# Tuning a nanobody against a Streptomyces LuxR-type regulator

The target is a LuxR C-terminal-related transcriptional regulator from Streptomyces, possibly just one domain of it.

Target sequence: MWERARPYGEPHHGIDLLDTRILRLLLAGLTNHAVAAQVDMSARTVQRRIQGLMVQAGATTRIQLGWYARHHGWA

Starting nanobody: QVQLQESGGGLVQAGGSLRLSCAASGIIDDVIGVAWYRQTPGKQRERIAIITYNGRTNYVDSVKGRFTISRDDAKNTMYLQMNSLIPEDTAVYYCNLYIAINDRLRQFWGRGTQVTVSS

Predicted complex (target, then binder):
């Protein structure tokens, strides 16, 4: 069985508000664990969302994700 | 071990439609996304469609509005519905599965299926 994400609405820019907040915290230099604490979620859930953003962006590093996000208006 | 098998390719006239299927077998946990790529001779493989775990899709401009990616979690199968086909869509189409293993993204690939669009 494929794992499913929790349902939620998507914002107009192709990522939701939670993912936007996670991305901004990452770009501010927080670790996955610190991000998880800030957004009140498990570290596993935060990691999965980050991996989803990286897959969408075609990024293999967080630096590449950051550059993609600025180019495409994610954060 | 994850294995992917594409089907549904073939010859079709311009303006026609095809539906590609990609069946996944093995242990399929922590799927981050599923994608379709295509490759024409002499060119690099291009990702044309993706759907991630949260249902978000993205398409390259050349197929947007004509192709639709979807998945059936009960069957461990993903699909690419291809409408309004043009000769430029002629390529080998590959399915691709992104899985998180030990916090690292791994990609798994099918062997590909040929789509040929005649004018």
């Amino acid at each position: 069985m494929w794992e499913r994400a929790r349902p939620y609405g998507e914002p107009h820019h192709g990522i939701d508000l939670l993912d936007t907040r996670i991305l901004r915290l990452l770009l501010a230099g927080l670790t996955n664990h610190a991000v998880a604490a800030q957004v009140d979620m498990s570290a596993r859930t935060v990691q999965r969302r980050i991996q989803g953003l990286m897959v969408q962006a075609g990024a293999t590093t967080r630096i590449q994700l950051g550059w993609y996000a600025r180019h495409h208006g994610w954060a | 071990q994850v294995q992917l098998q594409e089907s549904g390719g073939g010859l079709v006239q311009a303006g026609g439609s095809l539906r590609l299927s990609c069946a996944a077998s093995g242990i399929i946990d922590d799927v981050i996304g599923v994608a379709w790529y295509r490759q024409t001779p002499g060119k690099q493989r291009e990702r044309i469609a993706i759907i991630t775990y949260n249902g978000r899709t993205n398409y390259v401009d050349s197929v947007k509005g004509r192709f639709t990616i979807s998945r059936d979690d009960a069957k461990n199968t993903m699909y690419l519905q291809m409408n309004s086909l043009i000769p430029e869509d002629t390529a080998v189409y590959y399915c691709n599965l992104y899985i998180a293993i030990n916090d690292r993204l791994r990609q798994f690939w099918g062997r590909g299926t040929q789509v040929t669009v005649s004018s």

The site combines a helical surface, including target Arg48, Gln51, Val55 and Gln56, with loop residues such as Trp2 and Thr60. Numbering runs sequentially along each chain, with no antibody scheme applied. All structures and binding effects here come from computation, and none has been measured.

Each variant is compared with the reference, the best design so far. Substitutions always refer to the nanobody.

## Variant 1

How does p.Asp103Leu/p.Leu105Glu affect binding?

Result: Very unfavourably; predicted binding suffers badly.

In the reference's CDR3, Asp103 makes backbone hydrogen bonds to target Gln47 and Gln51, while Leu105 rests on Gln51 and Val55. The variant has no reliable pose. Placing a charge against the nonpolar valine may be costly, though either substitution could be responsible.

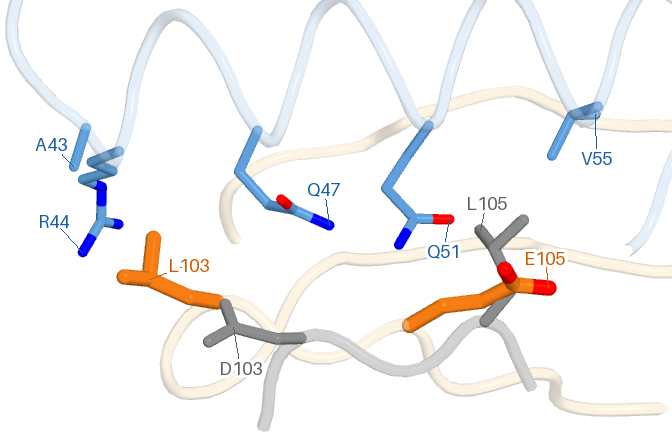
The p.Asp103Leu/p.Leu105Glu substitutions near target Gln47, Gln51 and Val55, with old side chains gray, new ones orange and target residues blue. Only one of the repeated predictions is pictured each time, with dashes for its possible hydrogen bonds; the text follows the consensus of the predictions, so the two can differ.

## Variant 2

Does p.Ile50Phe/p.Arg56Ser help or hurt?

Result: Neither, by prediction, so the reference stays.

In CDR2, Phe50 touches target Gln56 where isoleucine touched Val55. Ser56 gives up arginine's contacts with target Gly14, Ile15 and Gln56. The nanobody shifts, bringing its Leu105 onto target Met54 and its Gln107 onto Thr60, which may offset the losses.

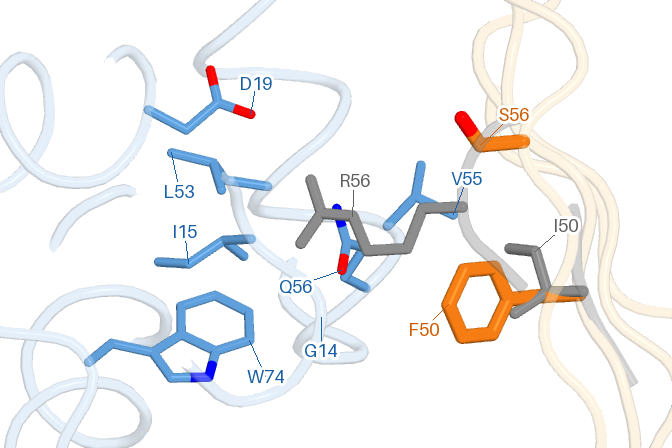
The p.Ile50Phe/p.Arg56Ser substitutions with target Gly14, Ile15, Val55 and Gln56.

## Variant 3

Is p.Ile28Val/p.Tyr53Glu/p.Asp103Pro predicted to strengthen or weaken binding?

Result: To weaken it.

No dependable pose emerges. CDR1's Ile28 only grazes target Met1, but CDR2's Tyr53 lies against Arg48 and Arg49. Glutamate complements their charge yet lacks a broad ring to pack with. Proline also removes the backbone NH at 103, so the cause is unresolved.

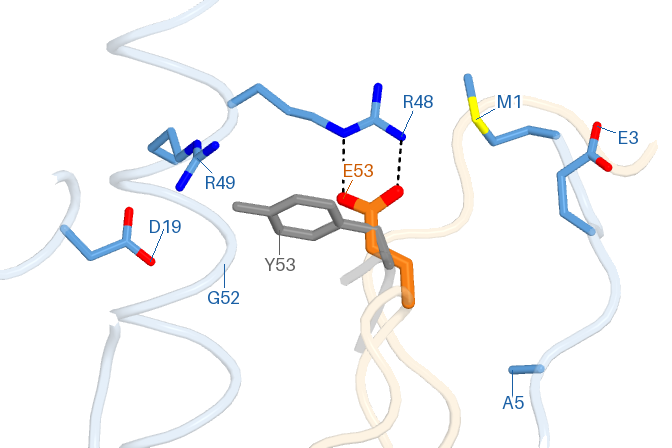
The p.Tyr53Glu substitution beside target Arg48 and Arg49.

## Variant 4

Would swapping the reference for p.Asp30Asn/p.Asn54Arg/p.Leu105Gln improve our hit?

Result: No, it is a large predicted setback.

The model cannot place this variant with confidence. Neutralising CDR1's Asp30 rules out its salt bridges to target Arg44 and Arg48. Arginine replaces a barely engaged CDR2 asparagine near target Arg49, and Leu105 again turns polar. Each could contribute.

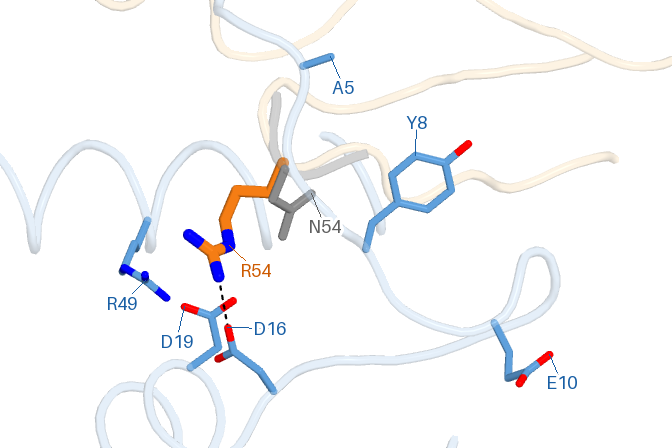
The p.Asn54Arg substitution among target Ala5, Asp19 and Arg49.

## Variant 5

What does p.Asn54Pro/p.Asp103Glu do to binding?

Result: Predicted binding improves, and this becomes the reference.

Asn54 only brushed target Ala5 and Asp19, whereas Pro54 sits against Arg49. Glu103 packs on target Gln47 and keeps the backbone hydrogen bond to Gln51. The pose shifts, settling the nanobody's Thr52 onto target Gly52 and Val55. Proline may steady CDR2, although the pair shares the credit.

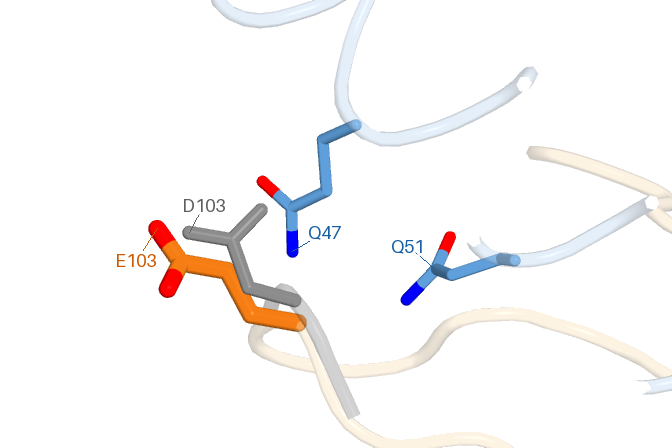
The p.Asp103Glu substitution with target Gln47 and Gln51.

## Variant 6

Does p.Pro54Leu/p.Asn58Gly/p.Arg104Lys help or hurt?

Result: It hurts predicted binding.

Leu54 barely reaches target Arg49, Gly58 loses a faint contact with Gln56, and Lys104 skims Gln51 as arginine did. As the pose moves, the nanobody's Thr52 loses its packing on target Gly52 and Val55 and its hydrogen bond to Gln56, perhaps the main cost.

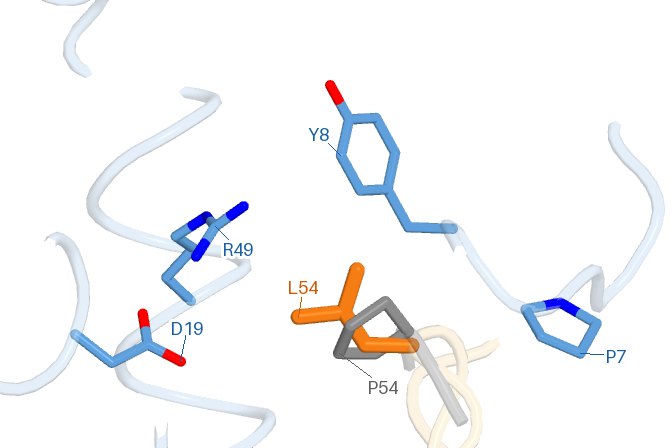
The p.Pro54Leu substitution near target Asp19 and Arg49, with the old binder laid onto the new pose.

## Variant 7

Is p.Ile32Asp/p.Glu103Asp expected to strengthen or weaken binding?

Result: To weaken it greatly.

CDR1's Ile32 packs against target Arg48 and Gln51, while aspartate makes only glancing contacts. Asp103 has no stable partner, and the nanobody's Leu105 leaves Gln51. A carboxylate at 32 may pay for shedding water without gaining a salt bridge.

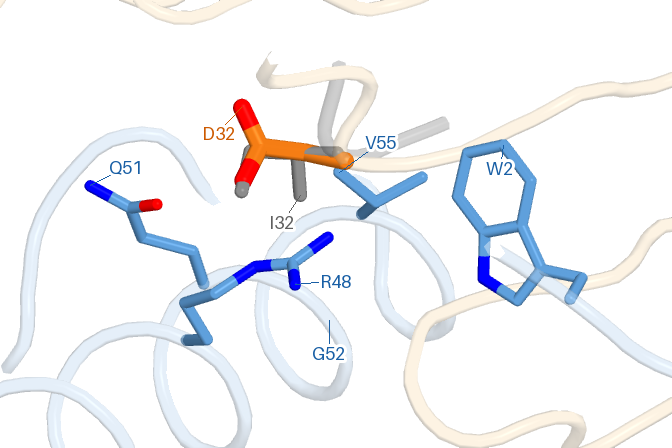
The p.Ile32Asp substitution near target Arg48, Gln51 and Gly52.

## Variant 8

Would p.Ala100Thr/p.Leu105Trp improve on the reference?

Result: No, it is predicted to be a lateral move, and the reference stays.

In CDR3, Thr100 presses on target Gln51, which alanine hardly touched. Trp105 leaves Gln51, keeps Val55 and spreads across Gly58, Ala59 and Thr60, hydrogen bonding to Ala59's backbone. Losses elsewhere, including the salt bridge from nanobody Asp30 to target Arg48, may cancel these gains.

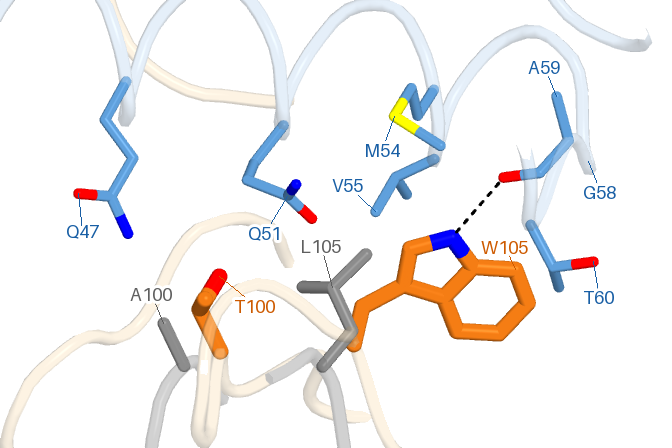
The p.Ala100Thr/p.Leu105Trp substitutions with target Gln51, Val55, Gly58, Ala59 and Thr60.

## Variant 9

What is the effect of p.Pro54Leu/p.Glu103Gly?

Result: Unfavourable; modelled binding suffers.

Leu54 still packs on target Arg49, and Gly103 trades packing on Gln47 for a backbone hydrogen bond to it, keeping the one to Gln51. Yet the pose shifts, and the nanobody's Thr52 loses the same contacts as in variant 6, which also had Leu54.

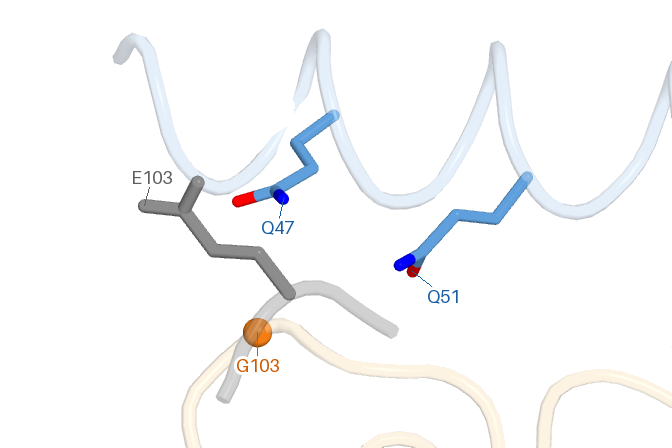
The p.Glu103Gly substitution beside target Gln47 and Gln51.

## Variant 10

Does p.Asp30Phe/p.Tyr53Val help or hurt?

Result: It hurts considerably in the prediction.

No credible pose remains. Phenylalanine cannot reproduce Asp30's salt bridges to target Arg44 and Arg48, and valine offers far less surface than Tyr53 to Arg48 and Arg49. Weakening two holds on one arginine patch plausibly explains the drop.

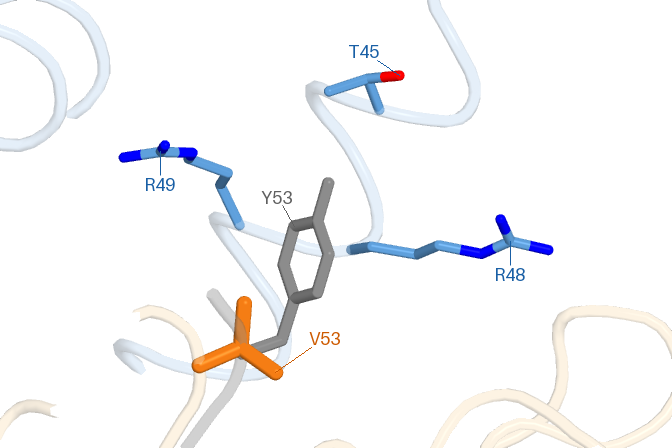
The p.Tyr53Val substitution near target Thr45, Arg48 and Arg49.

## Variant 11

Is p.Pro54Leu/p.Tyr98Gln predicted to strengthen or weaken binding?

Result: To weaken it.

Leu54 retains target Arg49, and CDR3's Gln98 touches Val55 as tyrosine did. Once more the pose shifts and the nanobody's Thr52 lets go. The same loss alongside different partner substitutions suggests that proline at 54 helps position CDR2.

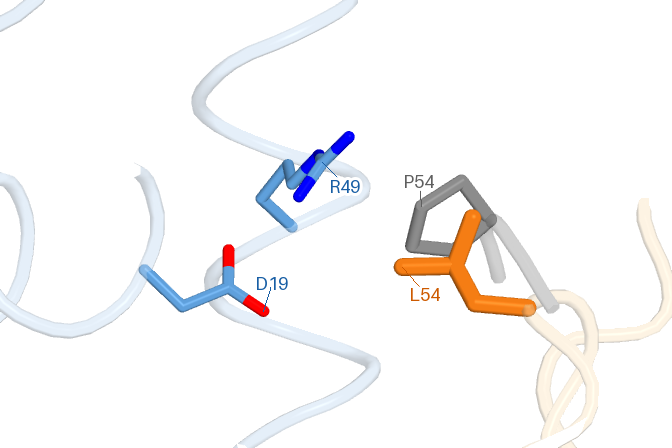
The p.Pro54Leu substitution with target Asp19 and Arg49.

## Variant 12

Would switching to p.Ile32Ala/p.Asn102Gly/p.Glu103Asp improve our hit?

Result: Yes, a predicted improvement, and the new reference.

Ala32 gives up isoleucine's packing, while CDR3's Gly102 lightly touches target Gln47 and Gln51, where asparagine had no steady contact. In a shifted pose, Asp103 leaves those glutamines to form a salt bridge with target Arg62. Nanobody Ala100 gains Gln51, and Leu105 gains Met54.

Smaller residues may let the loops reseat. Variant 7 also carried p.Glu103Asp, so that substitution is not enough in itself.

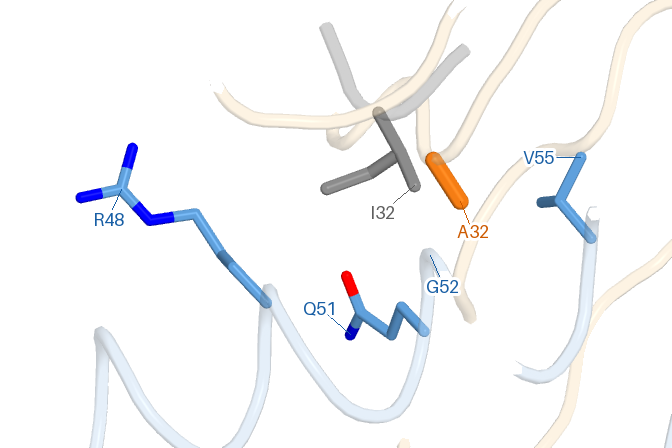
The p.Ile32Ala substitution near target Arg48, Gln51 and Val55.

## Variant 13

How does p.Pro54Ile/p.Ala100Lys affect binding?

Result: Very unfavourably; computed binding falls sharply.

Neither proline nor isoleucine at 54 holds a steady contact in this pose. Lys100 adds target Gln47 to alanine's contact with Gln51, but nanobody Leu105 loses Gln51 and framework Arg47 loses packing on Gln56. Lysine may crowd the interface, or CDR2 may miss proline's rigidity.

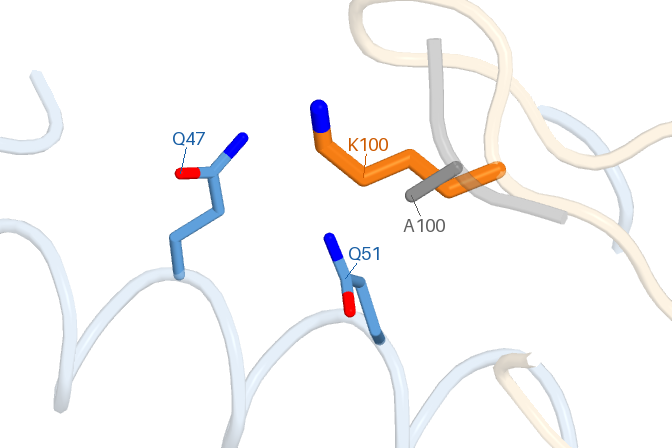
The p.Ala100Lys substitution with target Gln47 and Gln51.

## Variant 14

Does p.Tyr53Ser/p.Tyr98Ile/p.Ala100His help or hurt?

Result: It hurts predicted binding badly.

The variant finds no trustworthy pose. It removes the rings lying on target Arg48, Arg49 and Val55, and adds bulk where Ala100 meets Gln51. The effects cannot be separated, but losing Tyr53 again coincides with losing the pose.

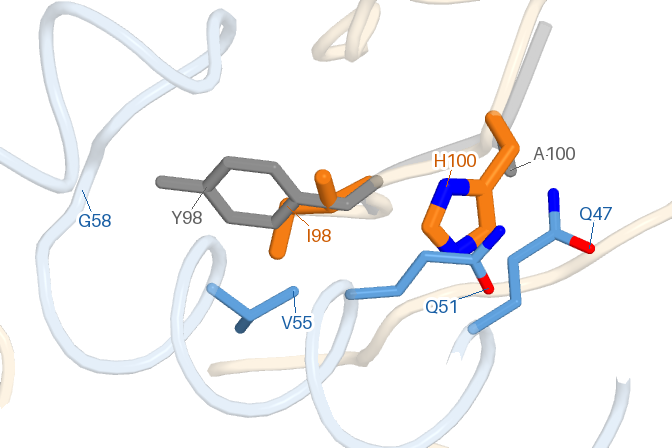
The p.Tyr98Ile/p.Ala100His substitutions near target Gln51 and Val55, with the variant laid onto the earlier design's pose.

## Variant 15

Is p.Pro54Asn/p.Ala100Asn expected to strengthen or weaken binding?

Result: To weaken it markedly.

Asn100 adds a hydrogen bond to target Gln51, and Asn54, like proline, has no steady partner. The pose shifts, separating nanobody Thr52 from target Gly52 and breaking the salt bridge from nanobody Arg56 to target Asp16. This fits a role for proline in shaping CDR2.

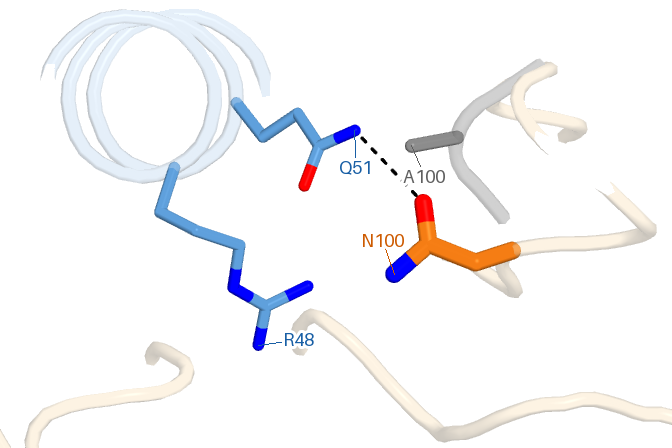
The p.Ala100Asn substitution near target Arg48 and Gln51, with the old binder laid onto the new pose.

## Variant 16

Would replacing the reference with p.Ile50Thr/p.Asp103Arg improve our hit?

Result: Yes, predicted binding improves, and this becomes the reference.

Thr50 rests on target Val55, where isoleucine touched Gln56. Arg103 still packs against target Arg62 but replaces a salt bridge with neighbouring like charges, so that contact does not explain the gain. The shifted pose may: nanobody Val31 meets target Trp2, and framework Arg47 hydrogen bonds to the backbone of Ala57 instead of Val55.

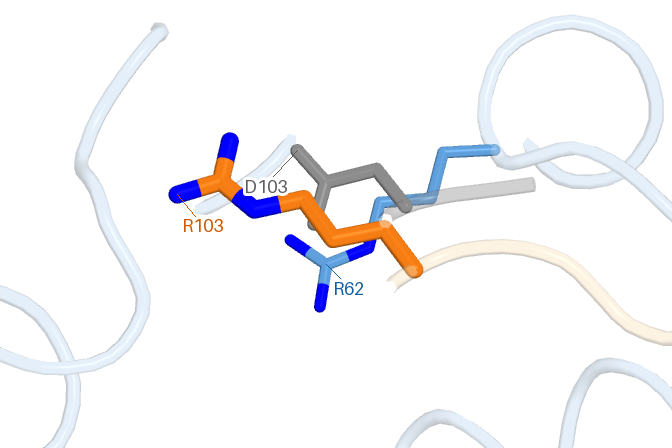
The p.Asp103Arg substitution beside target Arg62.

## Variant 17

What does p.Ala32Thr/p.Thr57Ile do to binding?

Result: Predicted binding suffers heavily.

Thr32 keeps alanine's packing on target Gln51 and adds a hydrogen bond, while CDR2 position 57 has no steady contact before or after. However, the pose moves, and nanobody Val31 and Tyr53 both lose target Trp2, which may outweigh the new bond.

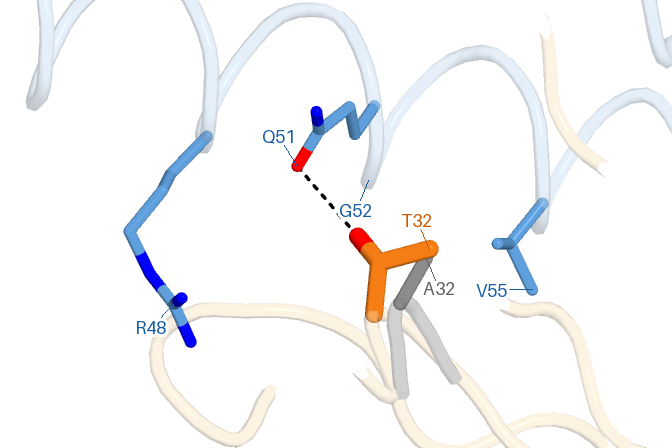
The p.Ala32Thr substitution among target Arg48, Gln51, Gly52 and Val55.

## What this target wants

The best design is variant 16, which carries p.Ile32Ala/p.Ile50Thr/p.Asn54Pro/p.Asn102Gly/p.Asp103Arg relative to the start. It has a confidently modelled interface and far better predicted binding.

Final nanobody: QVQLQESGGGLVQAGGSLRLSCAASGIIDDVAGVAWYRQTPGKQRERIATITYPGRTNYVDSVKGRFTISRDDAKNTMYLQMNSLIPEDTAVYYCNLYIAIGRRLRQFWGRGTQVTVSS

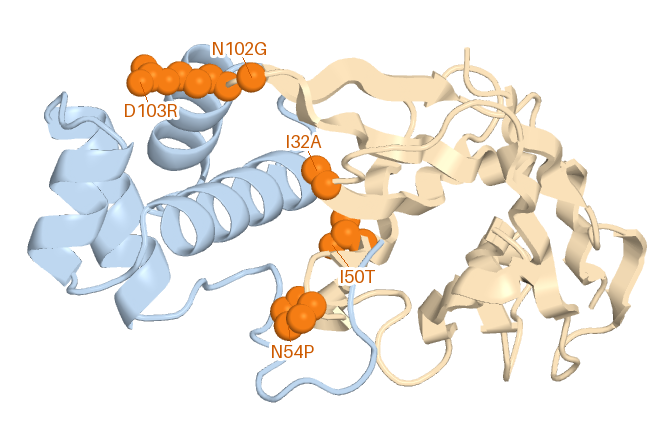
The final complex, with the target pale blue, the binder pale orange and side chains that differ from the start as orange spheres.

The predictions favor broad packing around the target's Trp2 and its helical surface. Nanobody Val31, Tyr53 and Arg71 meet Trp2, and Tyr53 also packs on and hydrogen bonds to target Arg48. Nanobody Thr50, Thr52 and Tyr98 cover target Val55, while Leu105 reaches Met54 and Thr60. Polar support comes from nanobody Arg47 and Asn58 at target Gln56, and from nanobody Arg56 pairing with target Asp16 and Asp19.

Substitutions were always tested in groups, so the preferences are inferences. They point to an aromatic at 53, proline at 54, small residues at 32, 100 and 102, and a sizeable hydrophobic side chain at 105. Position 103 accepts either charge, depending on its context.

The predictions argue against replacing Tyr53 or Pro54, putting aspartate or threonine at 32, crowding position 100, or placing glutamate or glutamine at 105. An extra hydrogen bond to target Gln51 appears to be worth little when packing elsewhere is lost.